# Side-chain swaps in a nanobody against a DUF190 domain-containing protein

The target was a DUF190 domain-containing protein: MRVSLLVFRLPSGTPNAEVGKFVKKLYGQATSSWGGKYTYRRPGLLDGVPHRKLLRGVVIVQRKDLAKVLAFLGEWKALVEVREIRPTVEDLQFLEKEPSAHGGGW

The starting nanobody, numbered sequentially along its chain, was: EVQLVESGGGLVQPGGSLRLSCAASGFTFEGAVLSWVRQAPGKGLEWVATIVQVGNYIDYVDSVKGRFTISRDNAKKSLYLQMNSLRAEDTAVYYCAALLVGGKDQPEDRDYRGQGTLVTVSS

Structure prediction before any mutation:
Amino acid sequence: MRVSLLVFRLPSGTPNAEVGKFVKKLYGQATSSWGGKYTYRRPGLLDGVPHRKLLRGVVIVQRKDLAKVLAFLGEWKALVEVREIRPTVEDLQFLEKEPSAHGGGW
Amino acid sequence: EVQLVESGGGLVQPGGSLRLSCAASGFTFEGAVLSWVRQAPGKGLEWVATIVQVGNYIDYVDSVKGRFTISRDNAKKSLYLQMNSLRAEDTAVYYCAALLVGGKDQPEDRDYRGQGTLVTVSS
């Protein structure tokens, strides 16, 4: 399994509202209704991608999933660094917990 | 309207070279995941190569590594595939493909594929 580390941030001066939207679109958001009696979750991009979030802006993914995540980050004009890493056993456990396997190629 | 138009296919002898081109319009070229896929006669689609500008990402299927080079020209909105040391098993219709990832202004991913250009590698 080839594993990539992504380190990213939005450009300096990005409005807080846009930062908040980016975070929700990437990581997903919890949403409540009826004064907080019900909680549900709107999925983000990474909810469909096996990953490990180490820190805000620091995520591990499999190399095969990297292109889609990079394209998403590019839509937000994020500054991105990518490294191939040797994963730990714990990293592999997160990556093997597939939220949804989707077979297929182009 | 999104368009992807492939060109540069033809008949070539084993060991020869071809350069495929794909002219793109109707979408933000720089932000797309751009790929070449191919379909050999009687076979399914096979992924060949992908390029993403962000992160300087390029990858190939193992069978073409060292022989094929994917590249892009943002000014011309064009994707290329330089194919060297061609083999009979490279015979296929080659398609240009673009994925526009959703999640900013559009909620859904959008996939586009051109009509293809035929590459025949034969003596």

Every structure and binding outcome here came from prediction, and none was measured.

## Glycine 31 to arginine and valine 52 to methionine

When glycine 31 went to arginine and valine 52 to methionine, predicted binding became far looser. In the starting design, Gly31 in CDR1 had grazed the target's Ala71 and Glu75, while Val52 in CDR2 rested against its Ala67. The candidate had no reliable modelled placement, and neither swap could be blamed alone. The start remained the incumbent.

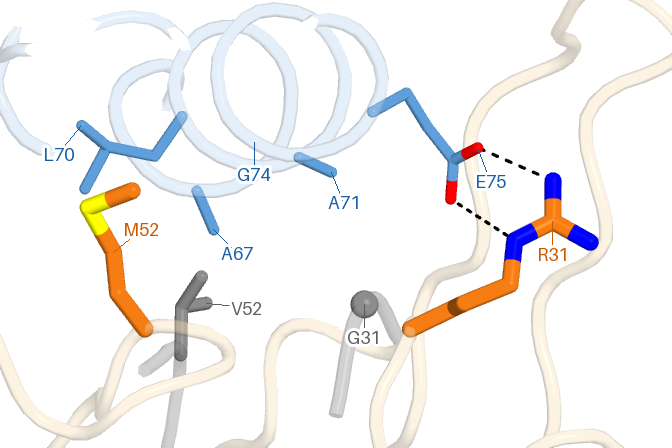
Valine 52 to methionine and glycine 31 to arginine, with old side chains gray, new ones orange, and target Ala67, Leu70, Ala71, Gly74 and Glu75 blue. In every panel, a dashed line is a polar contact in that particular model; some don't hold up in repeat predictions, and the text doesn't count them.

## Valine 52 to phenylalanine

Carrying valine 52 to phenylalanine, the binder formed a far weaker predicted interaction than the incumbent. Valine had sat directly against Ala67 on a target helix, and no convincing complex emerged with the ring. Alanine lets a partner approach the helix closely, so there was probably too little room for phenylalanine.

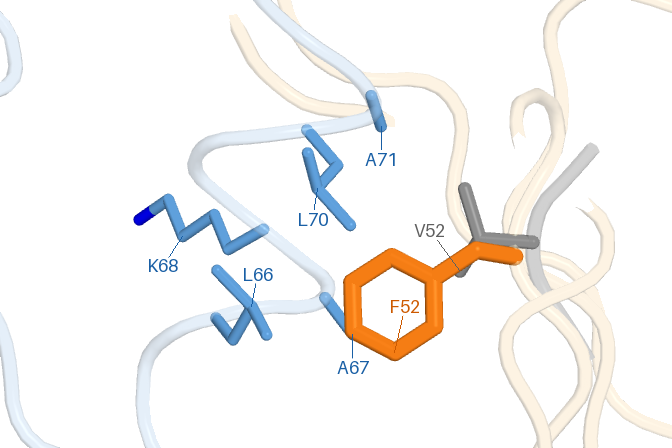
Valine 52 to phenylalanine, overlaid on the earlier pose beside target Ala67, Leu70 and Ala71.

## Alanine 98 and leucine 99 to phenylalanine

With alanine 98 to phenylalanine and leucine 99 to phenylalanine included, the binder was predicted to underperform the incumbent badly. Neither CDR3 residue had touched the target consistently, and the candidate could not be placed with confidence, so contacts did not explain the loss. The added bulk may have disturbed the loop itself.

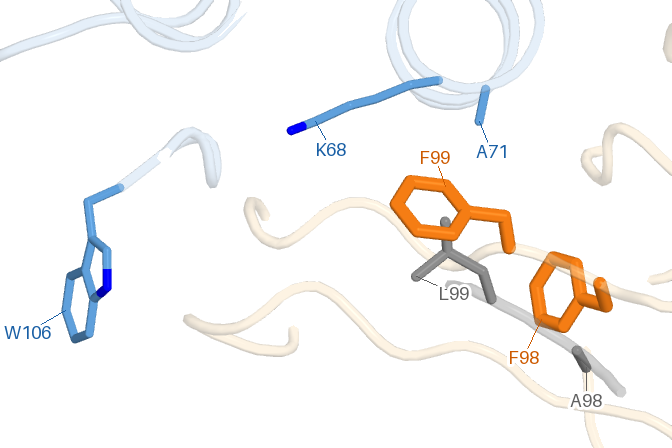
Leucine 99 and alanine 98 to phenylalanine, with target Lys68, Ala71 and Trp106.

## Valine 54 to leucine and glycine 103 to threonine

Once valine 54 went to leucine and glycine 103 to threonine, binding was expected to be much poorer. Val54 in CDR2 had nestled against target Leu70, Gly74 and Val80, while Gly103 in CDR3 skimmed target Lys25, Phe72 and Trp76. No dependable pose remained. Either the longer leucine or the less flexible threonine could have spoiled the fit.

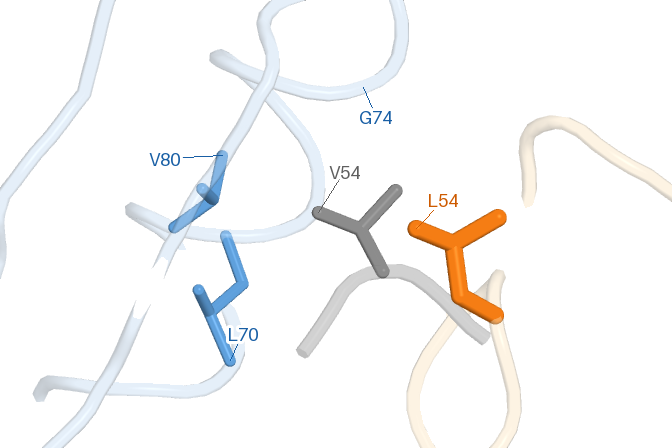
Valine 54 to leucine, overlaid on the earlier pose with target Leu70, Gly74 and Val80.

## Valine 54 to alanine

Introducing valine 54 to alanine gave much looser predicted binding, with no well-defined complex. The swap removed two methyl groups from the side chain covering target Leu70, Gly74 and Val80. This suggested that the starting design depended heavily on hydrophobic contact with that patch.

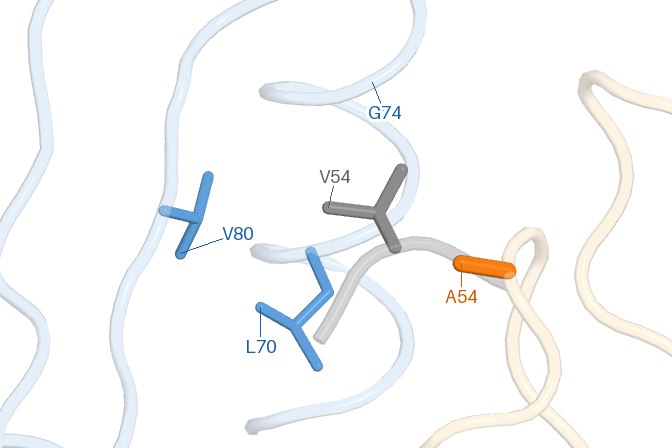
Valine 54 to alanine, superimposed on the earlier pose with target Leu70, Gly74 and Val80.

## Tyrosine 57 to phenylalanine

Carrying tyrosine 57 to phenylalanine, the binder formed a stronger predicted interaction than the incumbent. The CDR2 ring kept its contacts with target Leu66, Ala67 and Leu70 and now also leaned on Arg63. Dropping the hydroxyl plausibly suited this largely nonpolar surface, since burying a polar group without a partner is costly. Phe57 was carried forward.

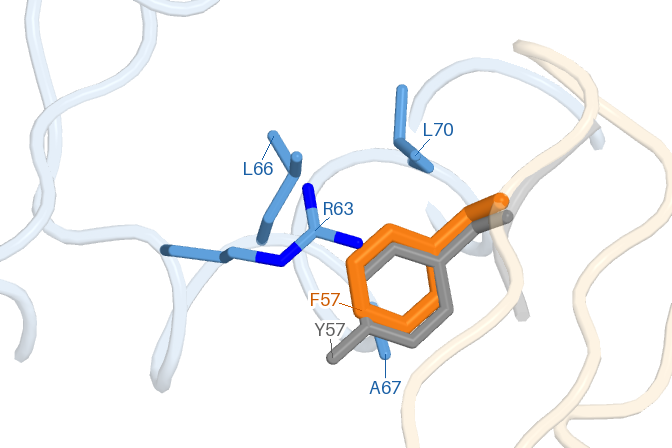
Tyrosine 57 to phenylalanine, with target Arg63, Leu66, Ala67 and Leu70.

## Valine 54 to phenylalanine

With valine 54 to phenylalanine included, the binder was predicted to fall far behind the new incumbent. It had no trustworthy pose in which the ring could take over valine's contacts with target Leu70, Gly74 and Val80. Hydrophobicity alone was apparently not enough, and shape probably mattered too.

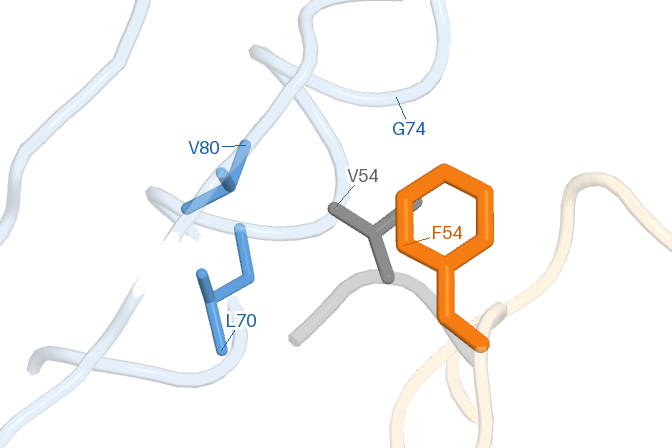
Valine 54 to phenylalanine, laid over the earlier pose with target Leu70, Gly74 and Val80.

## Isoleucine 58 to methionine and glycine 103 to arginine

After isoleucine 58 went to methionine and glycine 103 to arginine, expected binding was far poorer. Ile58 in CDR2 had hydrogen-bonded through its backbone to target Arg63, and Gly103 had brushed target Lys25 and Phe72. The candidate found no clear placement. A bulky positive charge near the target's Lys25 was a possible cause, but the swaps were not separated.

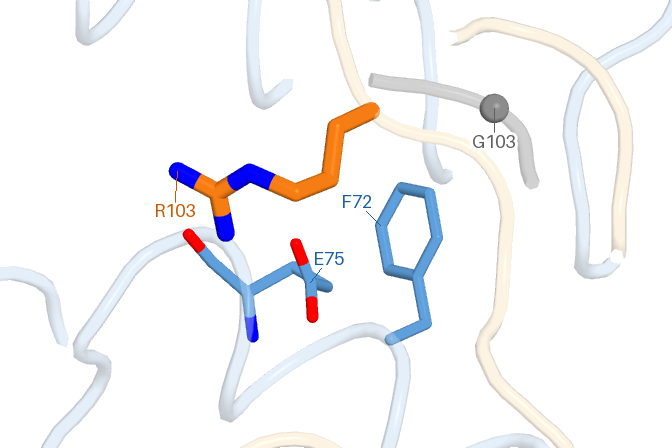
Glycine 103 to arginine, overlaid on the earlier pose with target Phe72 and Glu75.

## Valine 54 to tryptophan and glycine 103 to arginine

Introducing valine 54 to tryptophan with glycine 103 to arginine loosened predicted binding greatly. With no credible complex, nothing could be seen replacing valine's contacts on target Leu70, Gly74 and Val80. The result fitted crowding at position 54, although Arg103 had also been in the previous candidate and could have contributed.

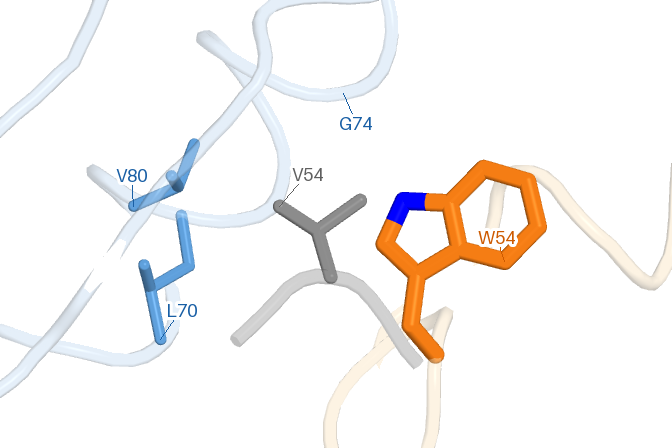
Valine 54 to tryptophan, superimposed on the earlier pose with target Leu70, Gly74 and Val80.

## Valine 52 to tryptophan

Carrying valine 52 to tryptophan, the binder had a far weaker computed interaction than the incumbent. Val52 had been lying against both Ala67 and Ala71 of the target, one helical turn apart, whereas the candidate had no reliable pose. As with phenylalanine, the ring probably did not fit between nanobody and helix.

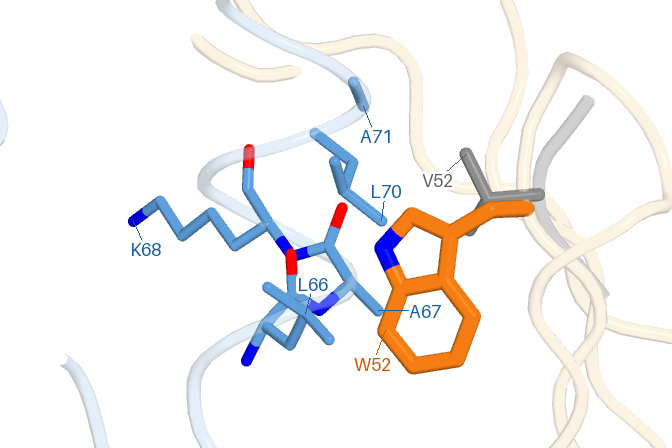
Valine 52 to tryptophan, laid over the earlier pose beside target Ala67, Leu70 and Ala71.

## Isoleucine 58 to leucine and glycine 102 to aspartate

With isoleucine 58 to leucine and glycine 102 to aspartate included, the binder was predicted to trail the incumbent by a wide margin. Locally, little changed: Leu58 kept the backbone hydrogen bond to target Arg63, and Asp102 in CDR3 only grazed target Phe72, as glycine had.

Elsewhere, the binder's Lys104 gave up its packing and hydrogen bond with target Glu75 and formed a salt bridge to target Glu18. The binder's Phe57 also lost contact with Arg63. Aspartate may have rearranged CDR3, but this pair alone could not establish that.

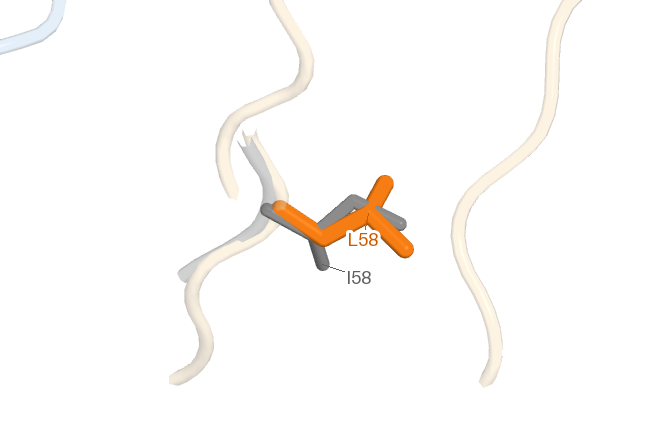
Isoleucine 58 to leucine, with no target residue near enough to draw.

## Glycine 31 to leucine and isoleucine 58 to leucine

Once glycine 31 and isoleucine 58 both went to leucine, binding was expected to be better. Where Gly31 had hardly reached the target, Leu31 lay against its Gly74 and Glu75. Leu58 preserved the backbone bond to target Arg63.

The added CDR1 surface was a plausible reason, though neither swap was tested alone. Both were carried forward, and the tolerance of Leu58 here made Asp102 the likelier problem in the preceding candidate.

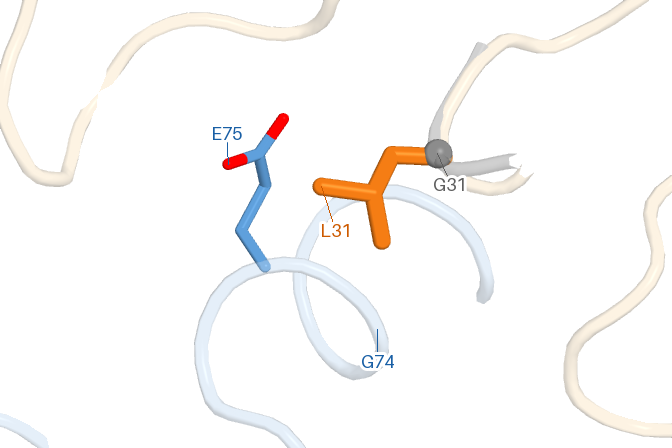
Glycine 31 to leucine, with target Gly74 and Glu75.

## Glycine 55 to tyrosine

When glycine 55 went to tyrosine, predicted binding held about steady. Gly55 in CDR2 had only skimmed target Leu70 and Val82. Tyrosine spread across target Leu70, Leu73, Gly74 and Val80 and hydrogen-bonded to the backbone of Leu73, Gly74 and Ala78. The binder's Val52 and Leu99 also picked up target Ala71 and Lys68, respectively.

However, Leu31 came away from target Gly74 and Glu75, and Val54 from target Leu70. Gains and losses apparently cancelled, and the incumbent stayed.

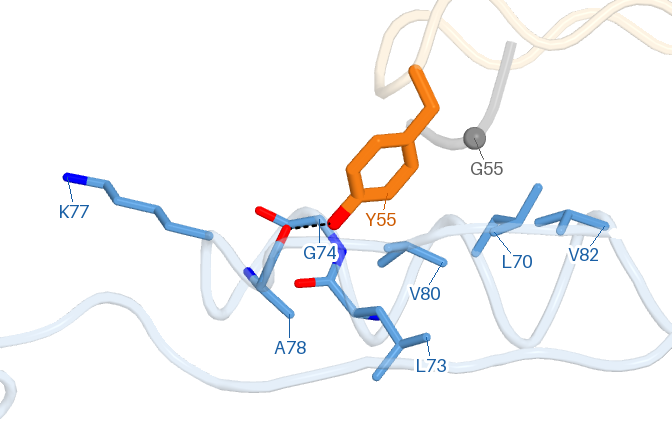
Glycine 55 to tyrosine, with target residues including Leu70, Leu73, Gly74, Ala78 and Val80.

## Valine 54 to alanine, alongside Leu31, Phe57 and Leu58

Carrying valine 54 to alanine, the binder formed a weaker predicted interaction than the incumbent. Alanine still reached target Leu70 but no longer covered Gly74 or Val80. Leu31 also lost target Gly74, although Val52 gained target Ala71. The penalty was milder than in the starting design, perhaps because the accumulated swaps helped hold the complex together.

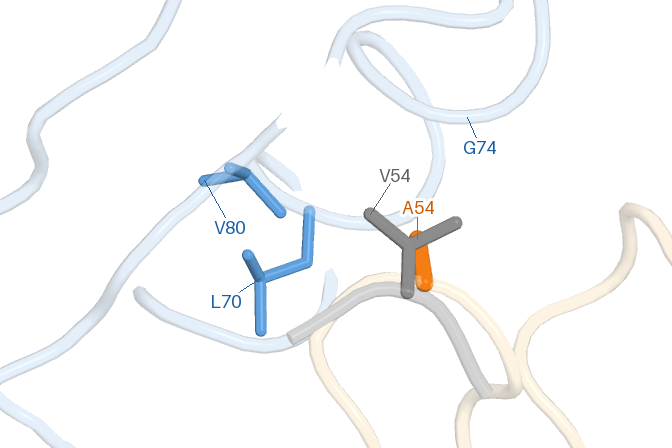
Valine 54 to alanine, with target Leu70, Gly74 and Val80.

## Valine 54 to alanine and glycine 55 to tyrosine

With both valine 54 to alanine and glycine 55 to tyrosine included, the binder was predicted to outbind the incumbent. Ala54 made only glancing contact, while Tyr55 covered target Leu70, Leu73, Gly74 and Val80 and again bonded to the backbone around the helix end.

Val52 gained target Ala71 and Leu99 gained target Lys68. Against that, Leu31 left target Gly74 and Glu75, Phe57 left target Arg63, and the binder's Asp105 approached the similarly charged Glu75.

Neither swap had helped alone. Valine and tyrosine probably competed for one patch, so shrinking position 54 paid only when tyrosine was there to take over. Both were carried forward.

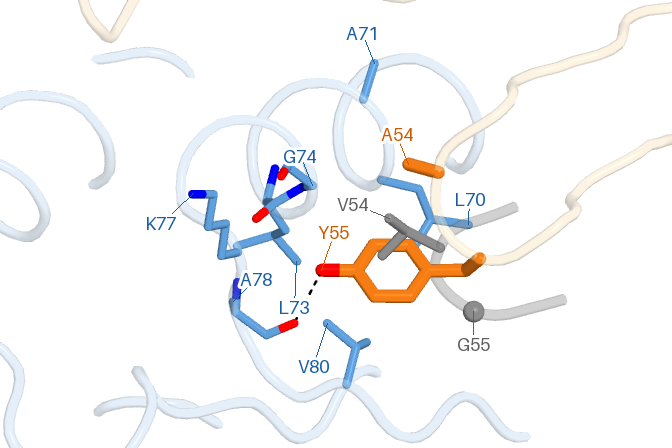
Glycine 55 to tyrosine and valine 54 to alanine, with target residues including Leu70, Leu73, Gly74, Ala78 and Val80.

## Valine 52 to phenylalanine and leucine 58 to tyrosine

After valine 52 went to phenylalanine and leucine 58 to tyrosine, expected binding was much poorer. Val52 had fitted against target Ala67 and Ala71, while Leu58 by then only brushed target Arg63. No convincing pose survived. Phe52 was the likelier cause given its earlier result alone, though Tyr58 could not be cleared.

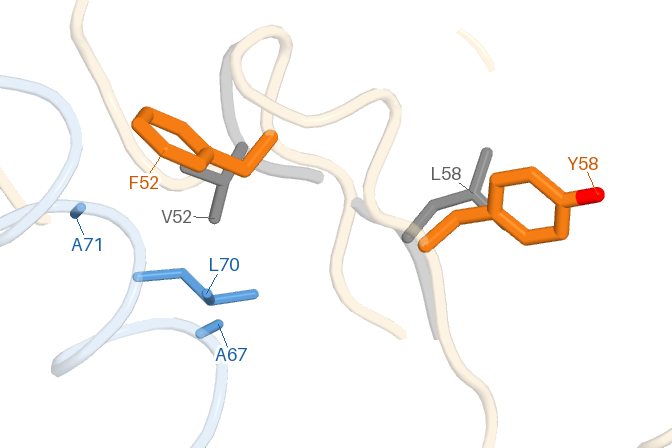
Valine 52 to phenylalanine and leucine 58 to tyrosine, with target Ala67, Leu70 and Ala71.

## Aspartate 111 to tyrosine

Introducing aspartate 111 to tyrosine left predicted binding about the same. Asp111 in CDR3 had made no lasting contact, whereas tyrosine met the target's Gly104, Gly105 and Trp106. That glycine-rich chain end was probably too mobile to reward extra packing, and the swap was not kept.

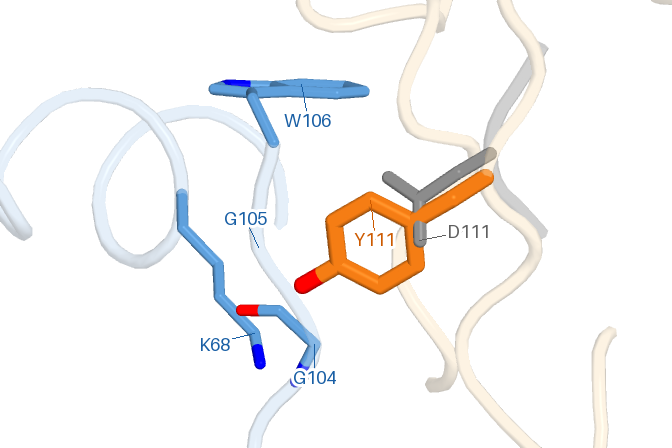
Aspartate 111 to tyrosine, with target Lys68, Gly104, Gly105 and Trp106.

## The final design and what the predictions favored

The best design combined Leu31, Ala54, Tyr55, Phe57 and Leu58 and was predicted to bind far better than the start: EVQLVESGGGLVQPGGSLRLSCAASGFTFELAVLSWVRQAPGKGLEWVATIVQAYNFLDYVDSVKGRFTISRDNAKKSLYLQMNSLRAEDTAVYYCAALLVGGKDQPEDRDYRGQGTLVTVSS

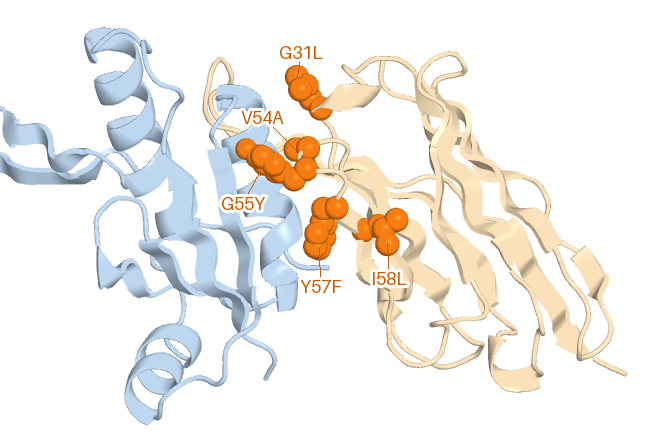
The whole final complex, with the target pale blue, the binder pale orange and side chains that differ from the start as orange spheres.

The predictions favored a close, mostly hydrophobic fit of CDR2 along the target helix. Compact valines at binder positions 33 and 52 met target Ala67, with Val52 also reaching Ala71, and phenylalanine at 57 covered Leu66, Ala67 and Leu70. Tyrosine at 55 supplied both packing and hydrogen bonds at the helix end, but improved the prediction only with alanine at 54.

Around that core, the binder's Asp59 and Asp109 formed salt bridges with target Arg63 and Lys68. Its Leu99 and Val101 lay against Lys68, and its Lys104 against target Glu75 and Trp76. None of these positions was tested individually, so their preferences were less certain.

The predictions disfavored bulk at 52 or 54, and trimming 54 without tyrosine beside it. Candidates that enlarged 98 and 99 or replaced the CDR3 glycines at 102 or 103 also fared badly, though always as paired swaps.